# Mutating a minibinder against an Acinetobacter VOC family protein

The target was a VOC family protein from Acinetobacter.

Target sequence: MRTRPRYFIYKGNLADMSNCFHLAYNVRDLNQCRDFYTKVLGCIEGRSTKTWIDLNFFGHQLSLHLGEPFSVSNTGLVDKYKVPMPHLGLILPMKEWEKLAQNLVAHHIQFIIPPSIRFKGKPGEQAIMFFSDPSGNPIEIKGFSNMTSIFAK

Starting minibinder sequence: MKIDSSKYKGPGFKAYLSLLQVLVSLRGFSEEEANEIIGKFLEKNPEAKKALSILISAEEKGIDEEEARERIIELLPALIEKLLKEADEERQ

Predicted starting complex, target first:
């Protein structure tokens, strides 16, 4: 009968193969950011050299390279906050968002937008928090109680 | 026992503010309600009261901010988890 195939055989819908997002940006101190992403955010370290590191960032690949971070500028007001641009965004289920928020508060992270829940009790209920890594790269984490609401009209 | 937040200004005050922040931000309590909840929580949980006192005492002894931060990271996540669990059980 068959042994191990040398290639993946797709037998169903695209759910048997997953794509993941890839993002890369510079950090000023690779070891400091390694510790932040792994110990505070819970990322899993992959390959690395002296000048870069790959991270499993909640199922996506984030690569940090030693160098000068990209320029960040603020938008005009969105709600009551100036939003840093560009930024990395992640959307989590509400329970995972809340656990991460509690951990970030415990580490005394200085937030750009503190953890808060918007549209509470409504179909579009979502949570948000916004902070920077140690090199000033902006990160937004959203939480949804109903993940199908991410793309609601 | 209630904590008089007007007396605490250092990193141990930060630990107390973290407890307030999670109640206000994640559970929607007012600041006054959150202070009362923390007070009741500390009365019911001698280990939590001891842990917060350790953080406050370390600040008052003048240890550097990095050492105080390490103590907070070691102790505060469990405090927050237990606080939120008890606050959830007591609402209404």
């Amino acid at each position: 009968m068959r042994t191990r195939p040398r290639y993946f055989i797709y037998k169903g819908n695209l759910a048997d193969m997953s794509n993941c997002f890839h993002l890369a940006y510079n950090v000023r101190d690779l070891n400091q950011c390694r510790d932040f992403y792994t110990k505070v955010l819970g990322c899993i370290e992959g390959r690395s050299t002296k000048t870069w590191i790959d991270l499993n960032f909640f199922g996506h690949q984030l690569s940090l390279h030693l160098g000068e971070p990209f320029s960040v500028s603020n938008t005009g007001l969105v709600d009551k906050y100036k939003v840093p641009m560009p930024h990395l965004g992640l959307i989590l289920p509400m329970k995972e968002w809340e656990k991460l928020a509690q951990n970030l508060v415990a580490h005394h992270i200085q937030f750009i937008i503190p953890p808060s829940i918007r549209f509470k009790g409504k179909p579009g209920e979502q949570a948000i928090m916004f902070f920077s890594d140690p090199s000033g790269n902006p990160i937004e984490i959203k939480g949804f109680s109903n993940m199908t609401s991410i793309f609601a009209k | 026992m209630k904590i008089d937040s007007s007396k605490y200004k250092g990193p141990g005050f930060k630990a107390y503010l973290s407890l307030l922040q999670v109640l206000v931000s994640l559970r929607g309590f007012s600041e006054e309600e959150a202070n009362e909840i923390i007070g009741k929580f500390l009365e019911k949980n001698p280990e939590a009261k001891k842990a917060l006192s350790i953080l406050i005492s370390a600040e008052e002894k003048g240890i550097d901010e990095e050492e105080a931060r390490e103590r907070i990271i070691e102790l505060l996540p469990a405090l927050i988890e237990k606080l939120l669990k008890e606050a959830d059980e007591e609402r209404q």

Nothing here was measured: all structures and outcomes are computed predictions.

## 1. S18P/S25M

With S18P/S25M, interaction with the target was predicted to be favoured. Both serines lay in the binder's first helix, where S18 had hydrogen-bonded to target H108 and S25 to the backbone of target P115. P18 instead rested against target V105, A106 and H108, while M25 kept the P115 contact and also reached V105. Binder K14 gained a hydrogen bond to target H108 through backbone atoms, and binder L26 met target A101.

Nonpolar side chains probably suited this largely hydrophobic patch better than small hydroxyls, though neither mutation could be credited separately. Both were carried forward.

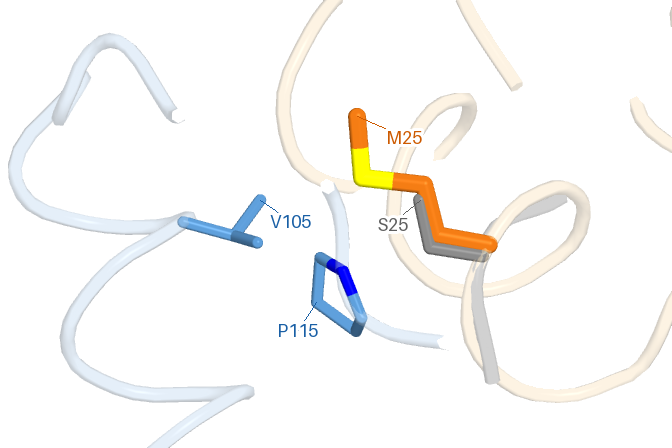
S25M near target V105 and P115, with the old binder laid onto the new pose, the old side chain gray, the new one orange and target residues blue. Throughout, dashed lines are the polar contacts of just the one model drawn; the text counts only contacts that most of the models share.

## 2. V22S

Predicted affinity after V22S fell below that of the best design so far. V22, in the first helix, had lain against target V105, and with serine the binder could not be placed reliably. A smaller, polar side chain was presumably a poor substitute for one valine covering another. V22 was retained.

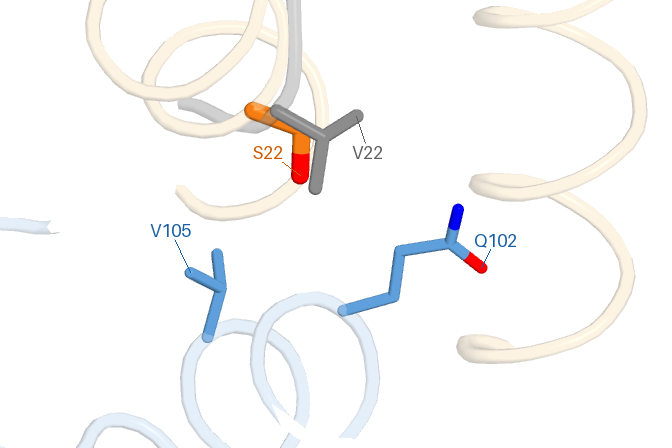
V22S with target Q102 and V105.

## 3. E59Y

The prediction for E59Y was an improvement. In the binder's third helix, E59 had made no lasting contact with the target, whereas Y59 formed a hydrogen bond to H108 in a target loop. The rigid ring may have held its hydroxyl within reach of the histidine, bringing an idle position into the interface. E59Y was carried forward.

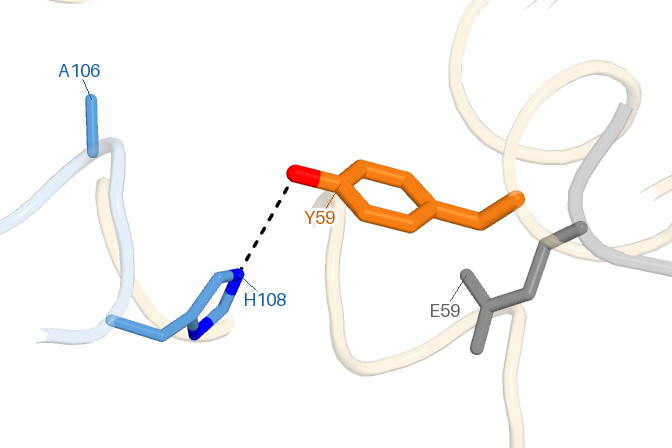
E59Y with target A106 and H108.

## 4. R27N/L76F

Under R27N/L76F, the modelled interaction was strongly disfavoured. Binder R27, in the first helix, had formed a salt bridge with target E98, and binder L76, in the fourth, had contacted target A106. The mutant had no dependable binding mode. Asparagine removed the positive charge and phenylalanine may have crowded the alanine, but either could have been responsible. Neither was kept.

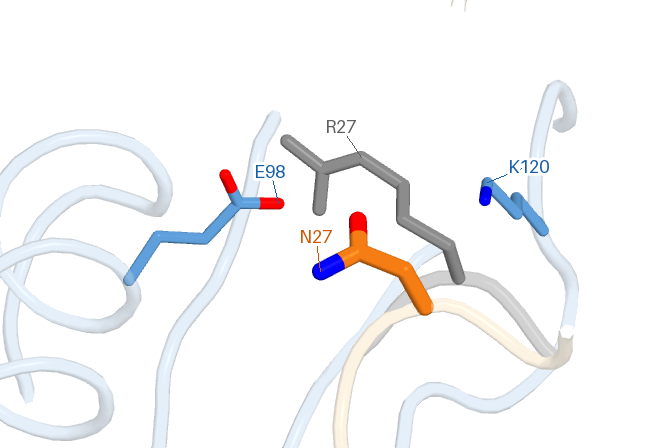
R27N with target E98 and K120, the mutant laid onto the earlier design's pose.

## 5. R27Y

R27Y left predicted affinity far below that of the best design so far. The salt bridge from binder R27 to target E98 was no longer possible, and no convincing complex emerged. This single mutation showed that position 27 mattered by itself. Tyrosine, like asparagine, can donate a hydrogen bond but is uncharged, which suggested that the glutamate needed a cationic partner. R27 stayed.

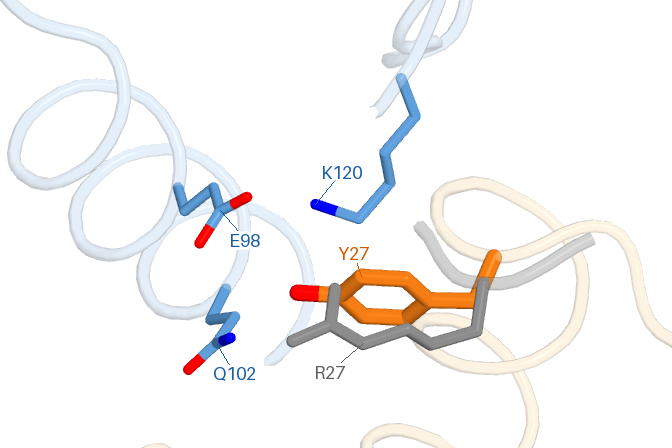
R27Y with target E98, Q102 and K120.

## 6. Q21F

Q21F amounted to a large predicted setback. Q21, in the first helix, had touched target V105. F21 reached both V105 and P115, but the binder shifted. Binder Y59 gained a hydrogen bond to the backbone of target A106, and binder I63 met target H107. Meanwhile, binder P18, V22 and M25 lost their contacts with target A106, V105 and P115, respectively.

The bulky ring appeared to win its contacts at its neighbours' expense, even on a hydrophobic surface. It was discarded.

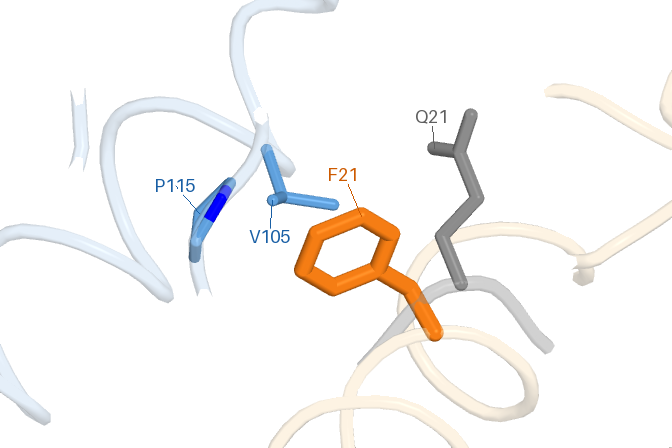
Q21F with target V105 and P115.

## 7. P77K

With P77K, the computed interaction was strongly favoured. P77, in the fourth helix, had had no steady partner on the target. K77 lay along target N103 and hydrogen-bonded to it. Further contacts appeared between binder M25 and target P114 and between binder I73 and target H107, along with a salt bridge from binder E66 to target K39. Binder P18 lost touch with target A106.

Lysine offered a long chain ending in a hydrogen-bond donor, well suited to an asparagine. Removing a proline may also have regularised the helix, which could explain the more distant gains. P77K was carried forward.

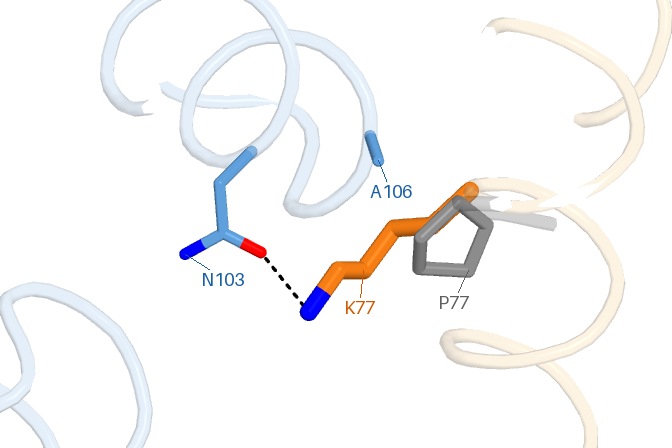
P77K with target N103 and A106.

## 8. L84T

Expected affinity after L84T stood far below that of the best design so far. L84, further along the fourth helix, had leaned on target Q102, and the threonine mutant found no reliable placement. Threonine is shorter, more polar and less suited to helices, so it probably could not cover the glutamine's carbon chain as leucine had. L84 was retained.

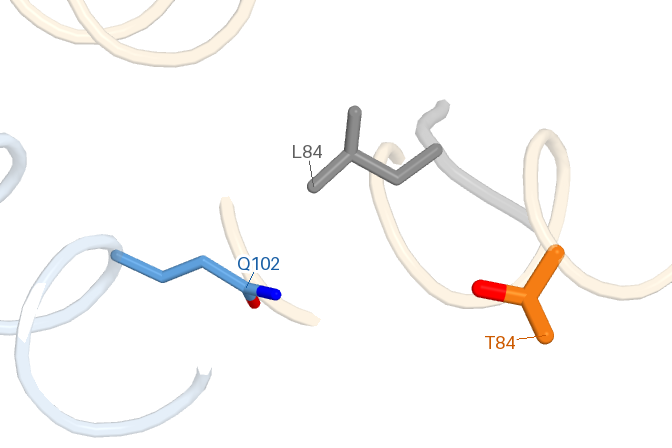
L84T with target Q102, the mutant laid onto the earlier design's pose.

## 9. R27Q/E66W

The predicted result of R27Q/E66W was a severe setback. It removed two salt bridges, from binder R27 to target E98 and from binder E66, in the fourth helix, to target K39. The binding mode became uncertain. Given the earlier mutants at position 27, losing arginine might have been enough, so tryptophan's effect remained unknown. Both mutations were dropped.

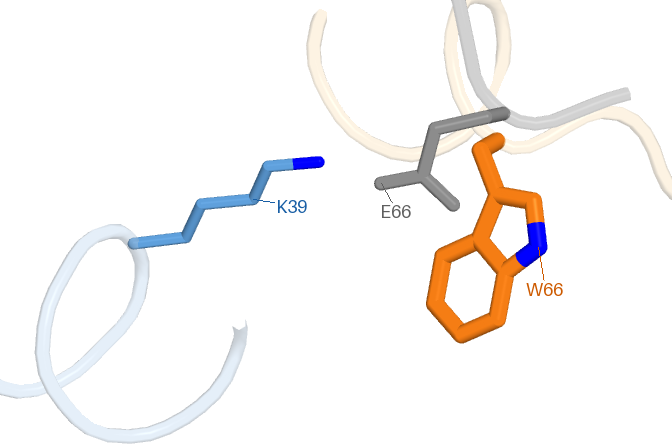
E66W with target K39, the mutant laid onto the earlier design's pose.

## 10. M1L/V22G

Under M1L/V22G, interaction was predicted to be heavily disfavoured. M1, in the binder's terminal loop, had contacted target P114, whereas L1 had no persistent partner. In place of V22's contact with target V105, G22 only grazed target I117, and the binder sat differently. Glycine has no side chain and tends to destabilise helices, making it the likelier cause in light of V22S, although M1L may have contributed. Neither was kept.

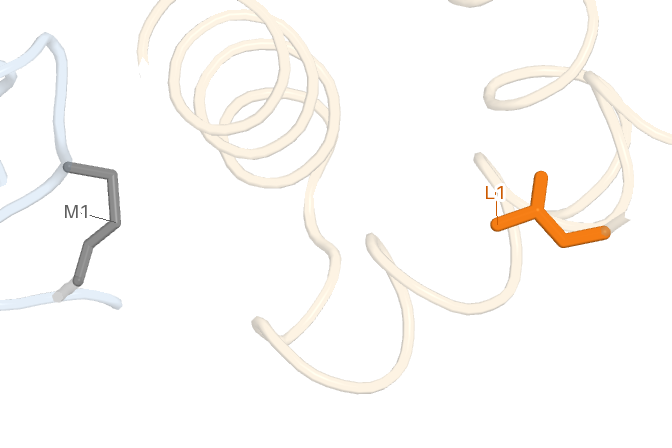
M1L, with the old binder laid onto the new pose and no target residue close enough to be drawn.

## 11. E66L

Predicted affinity after E66L was about level with that of the best design so far. Binder E66 had paired with target K39, which L66 scarcely brushed, while a new salt bridge joined binder E81 to target K99. Either the original pair contributed little, as is common for exposed charges, or the new one compensated. E66L was not adopted.

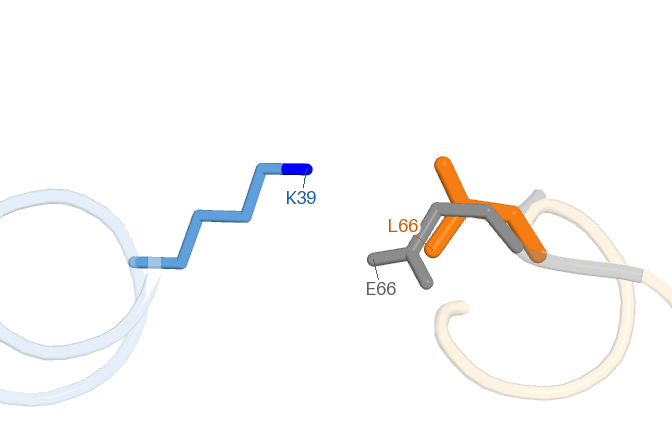
E66L with target K39.

## 12. P18D/L76F

P18D/L76F came out as a major predicted setback. Binder P18 had rested on target V105 and H108, and binder L76 on target A106, but the mutant could not be docked with confidence. Aspartate beside a valine would plausibly be costly, since burying a charge strips away its water. However, L76F was never tried alone, so the cause stayed unresolved. Both were dropped.

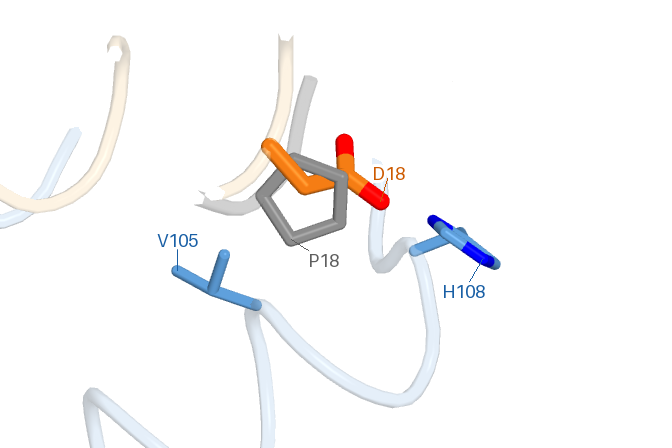
P18D with target V105 and H108.

## 13. Q21K

With Q21K, the predicted strength of interaction was essentially unaffected. Binder Q21 had touched target V105, whereas K21 made no stable contact and the binder adopted a different pose. The contacts did not explain why this cost so little. Flexible, polar lysine may have been able to turn toward solvent where phenylalanine had intruded. Q21 stayed.

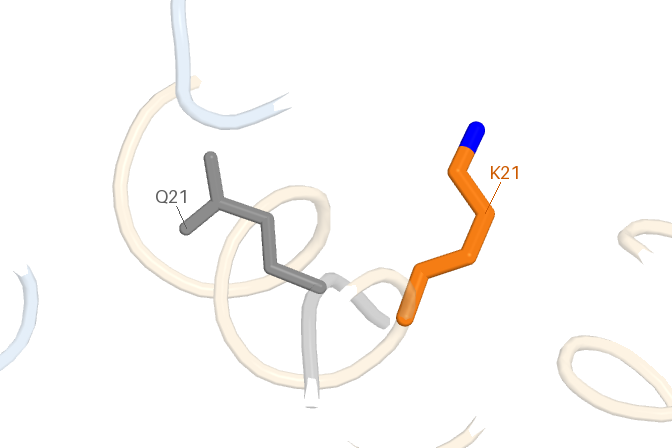
Q21K, with the old binder laid onto the new pose and no target residue close enough to be drawn.

## 14. R27Q/E66Y

Modelled affinity after R27Q/E66Y lay far below that of the best design so far. The binder again lost its charged partners for target E98 and K39, and its placement was unreliable. Because E66L had been tolerated and every replacement of R27 had fared badly, R27Q was the likelier cause, though an aromatic residue at position 66 could also have hurt. Neither mutation was kept.

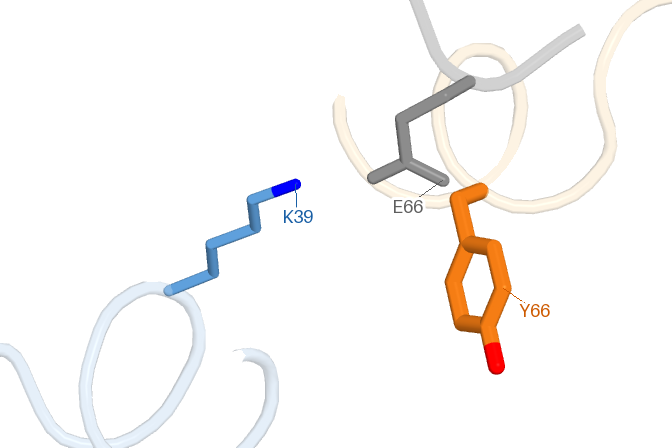
E66Y with target K39, the mutant laid onto the earlier design's pose.

## 15. E66K/I73M

E66K/I73M was predicted to be a roughly neutral change. Binder K66 put a positive charge near target K39, where E66 had formed a salt bridge. Also in the fourth helix, M73 kept I73's contact with target H107 and added A106. Binder E81 again paired with target K99, while binder K77 lost its hydrogen bond to target N103. Gains and losses may have cancelled, and the mutations were not adopted.

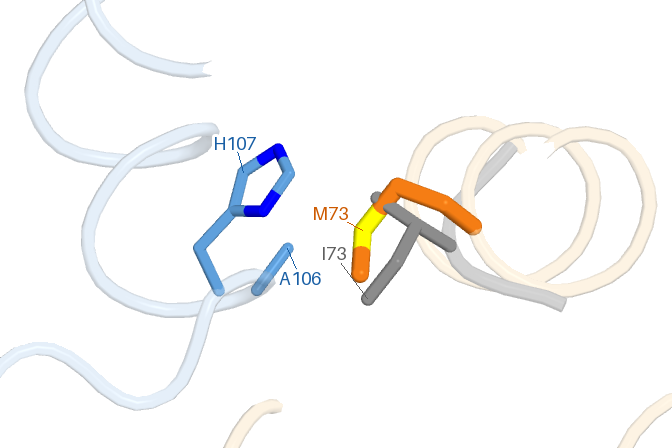
I73M with target A106 and H107.

## What this target wants from a binder

The best design overall carried S18P/S25M/E59Y/P77K. It was predicted to bind far better than the starting design, with a confidently modelled interface.

Final sequence: MKIDSSKYKGPGFKAYLPLLQVLVMLRGFSEEEANEIIGKFLEKNPEAKKALSILISAYEKGIDEEEARERIIELLKALIEKLLKEADEERQ

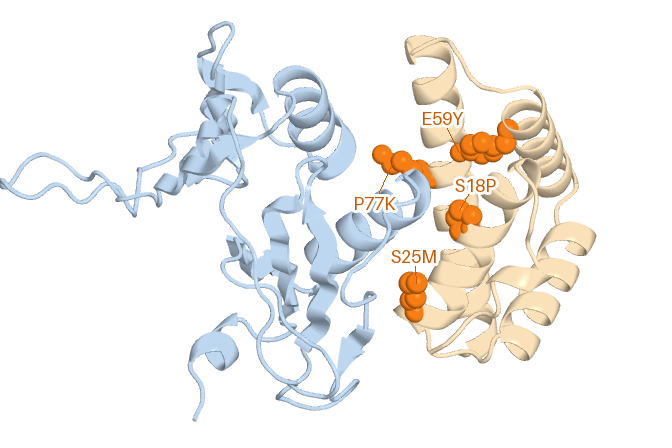
The whole final complex, with the target pale blue, the binder pale orange and the side chains that differ from the start shown as orange spheres.

The predictions favoured nonpolar coverage of the target helix running from W97 to H107 and of the nearby P114 and P115. In the binder's first helix, P18 and V22 covered V105, M25 the two prolines, and L26 W97 and A101. In its fourth helix, I73 met H107, L76 and I80 met A106, and I80 and L84 met Q102. Of these binder positions, only 22 and 84 were mutated alone, and both preferred their aliphatic residue to a small polar one.

Among polar contacts, the predictions favoured arginine at binder position 27 for target E98, tyrosine at 59 for H108, and lysine at 77 for N103. The salt bridge from binder E66 to target K39 appeared dispensable.

The changes to avoid, by the same predictions, were an uncharged residue at binder position 27, a smaller side chain at 22 or 84, and phenylalanine at 21. P18D, L76F, M1L and aromatic residues at 66 remained suspect, having appeared only alongside other mutations.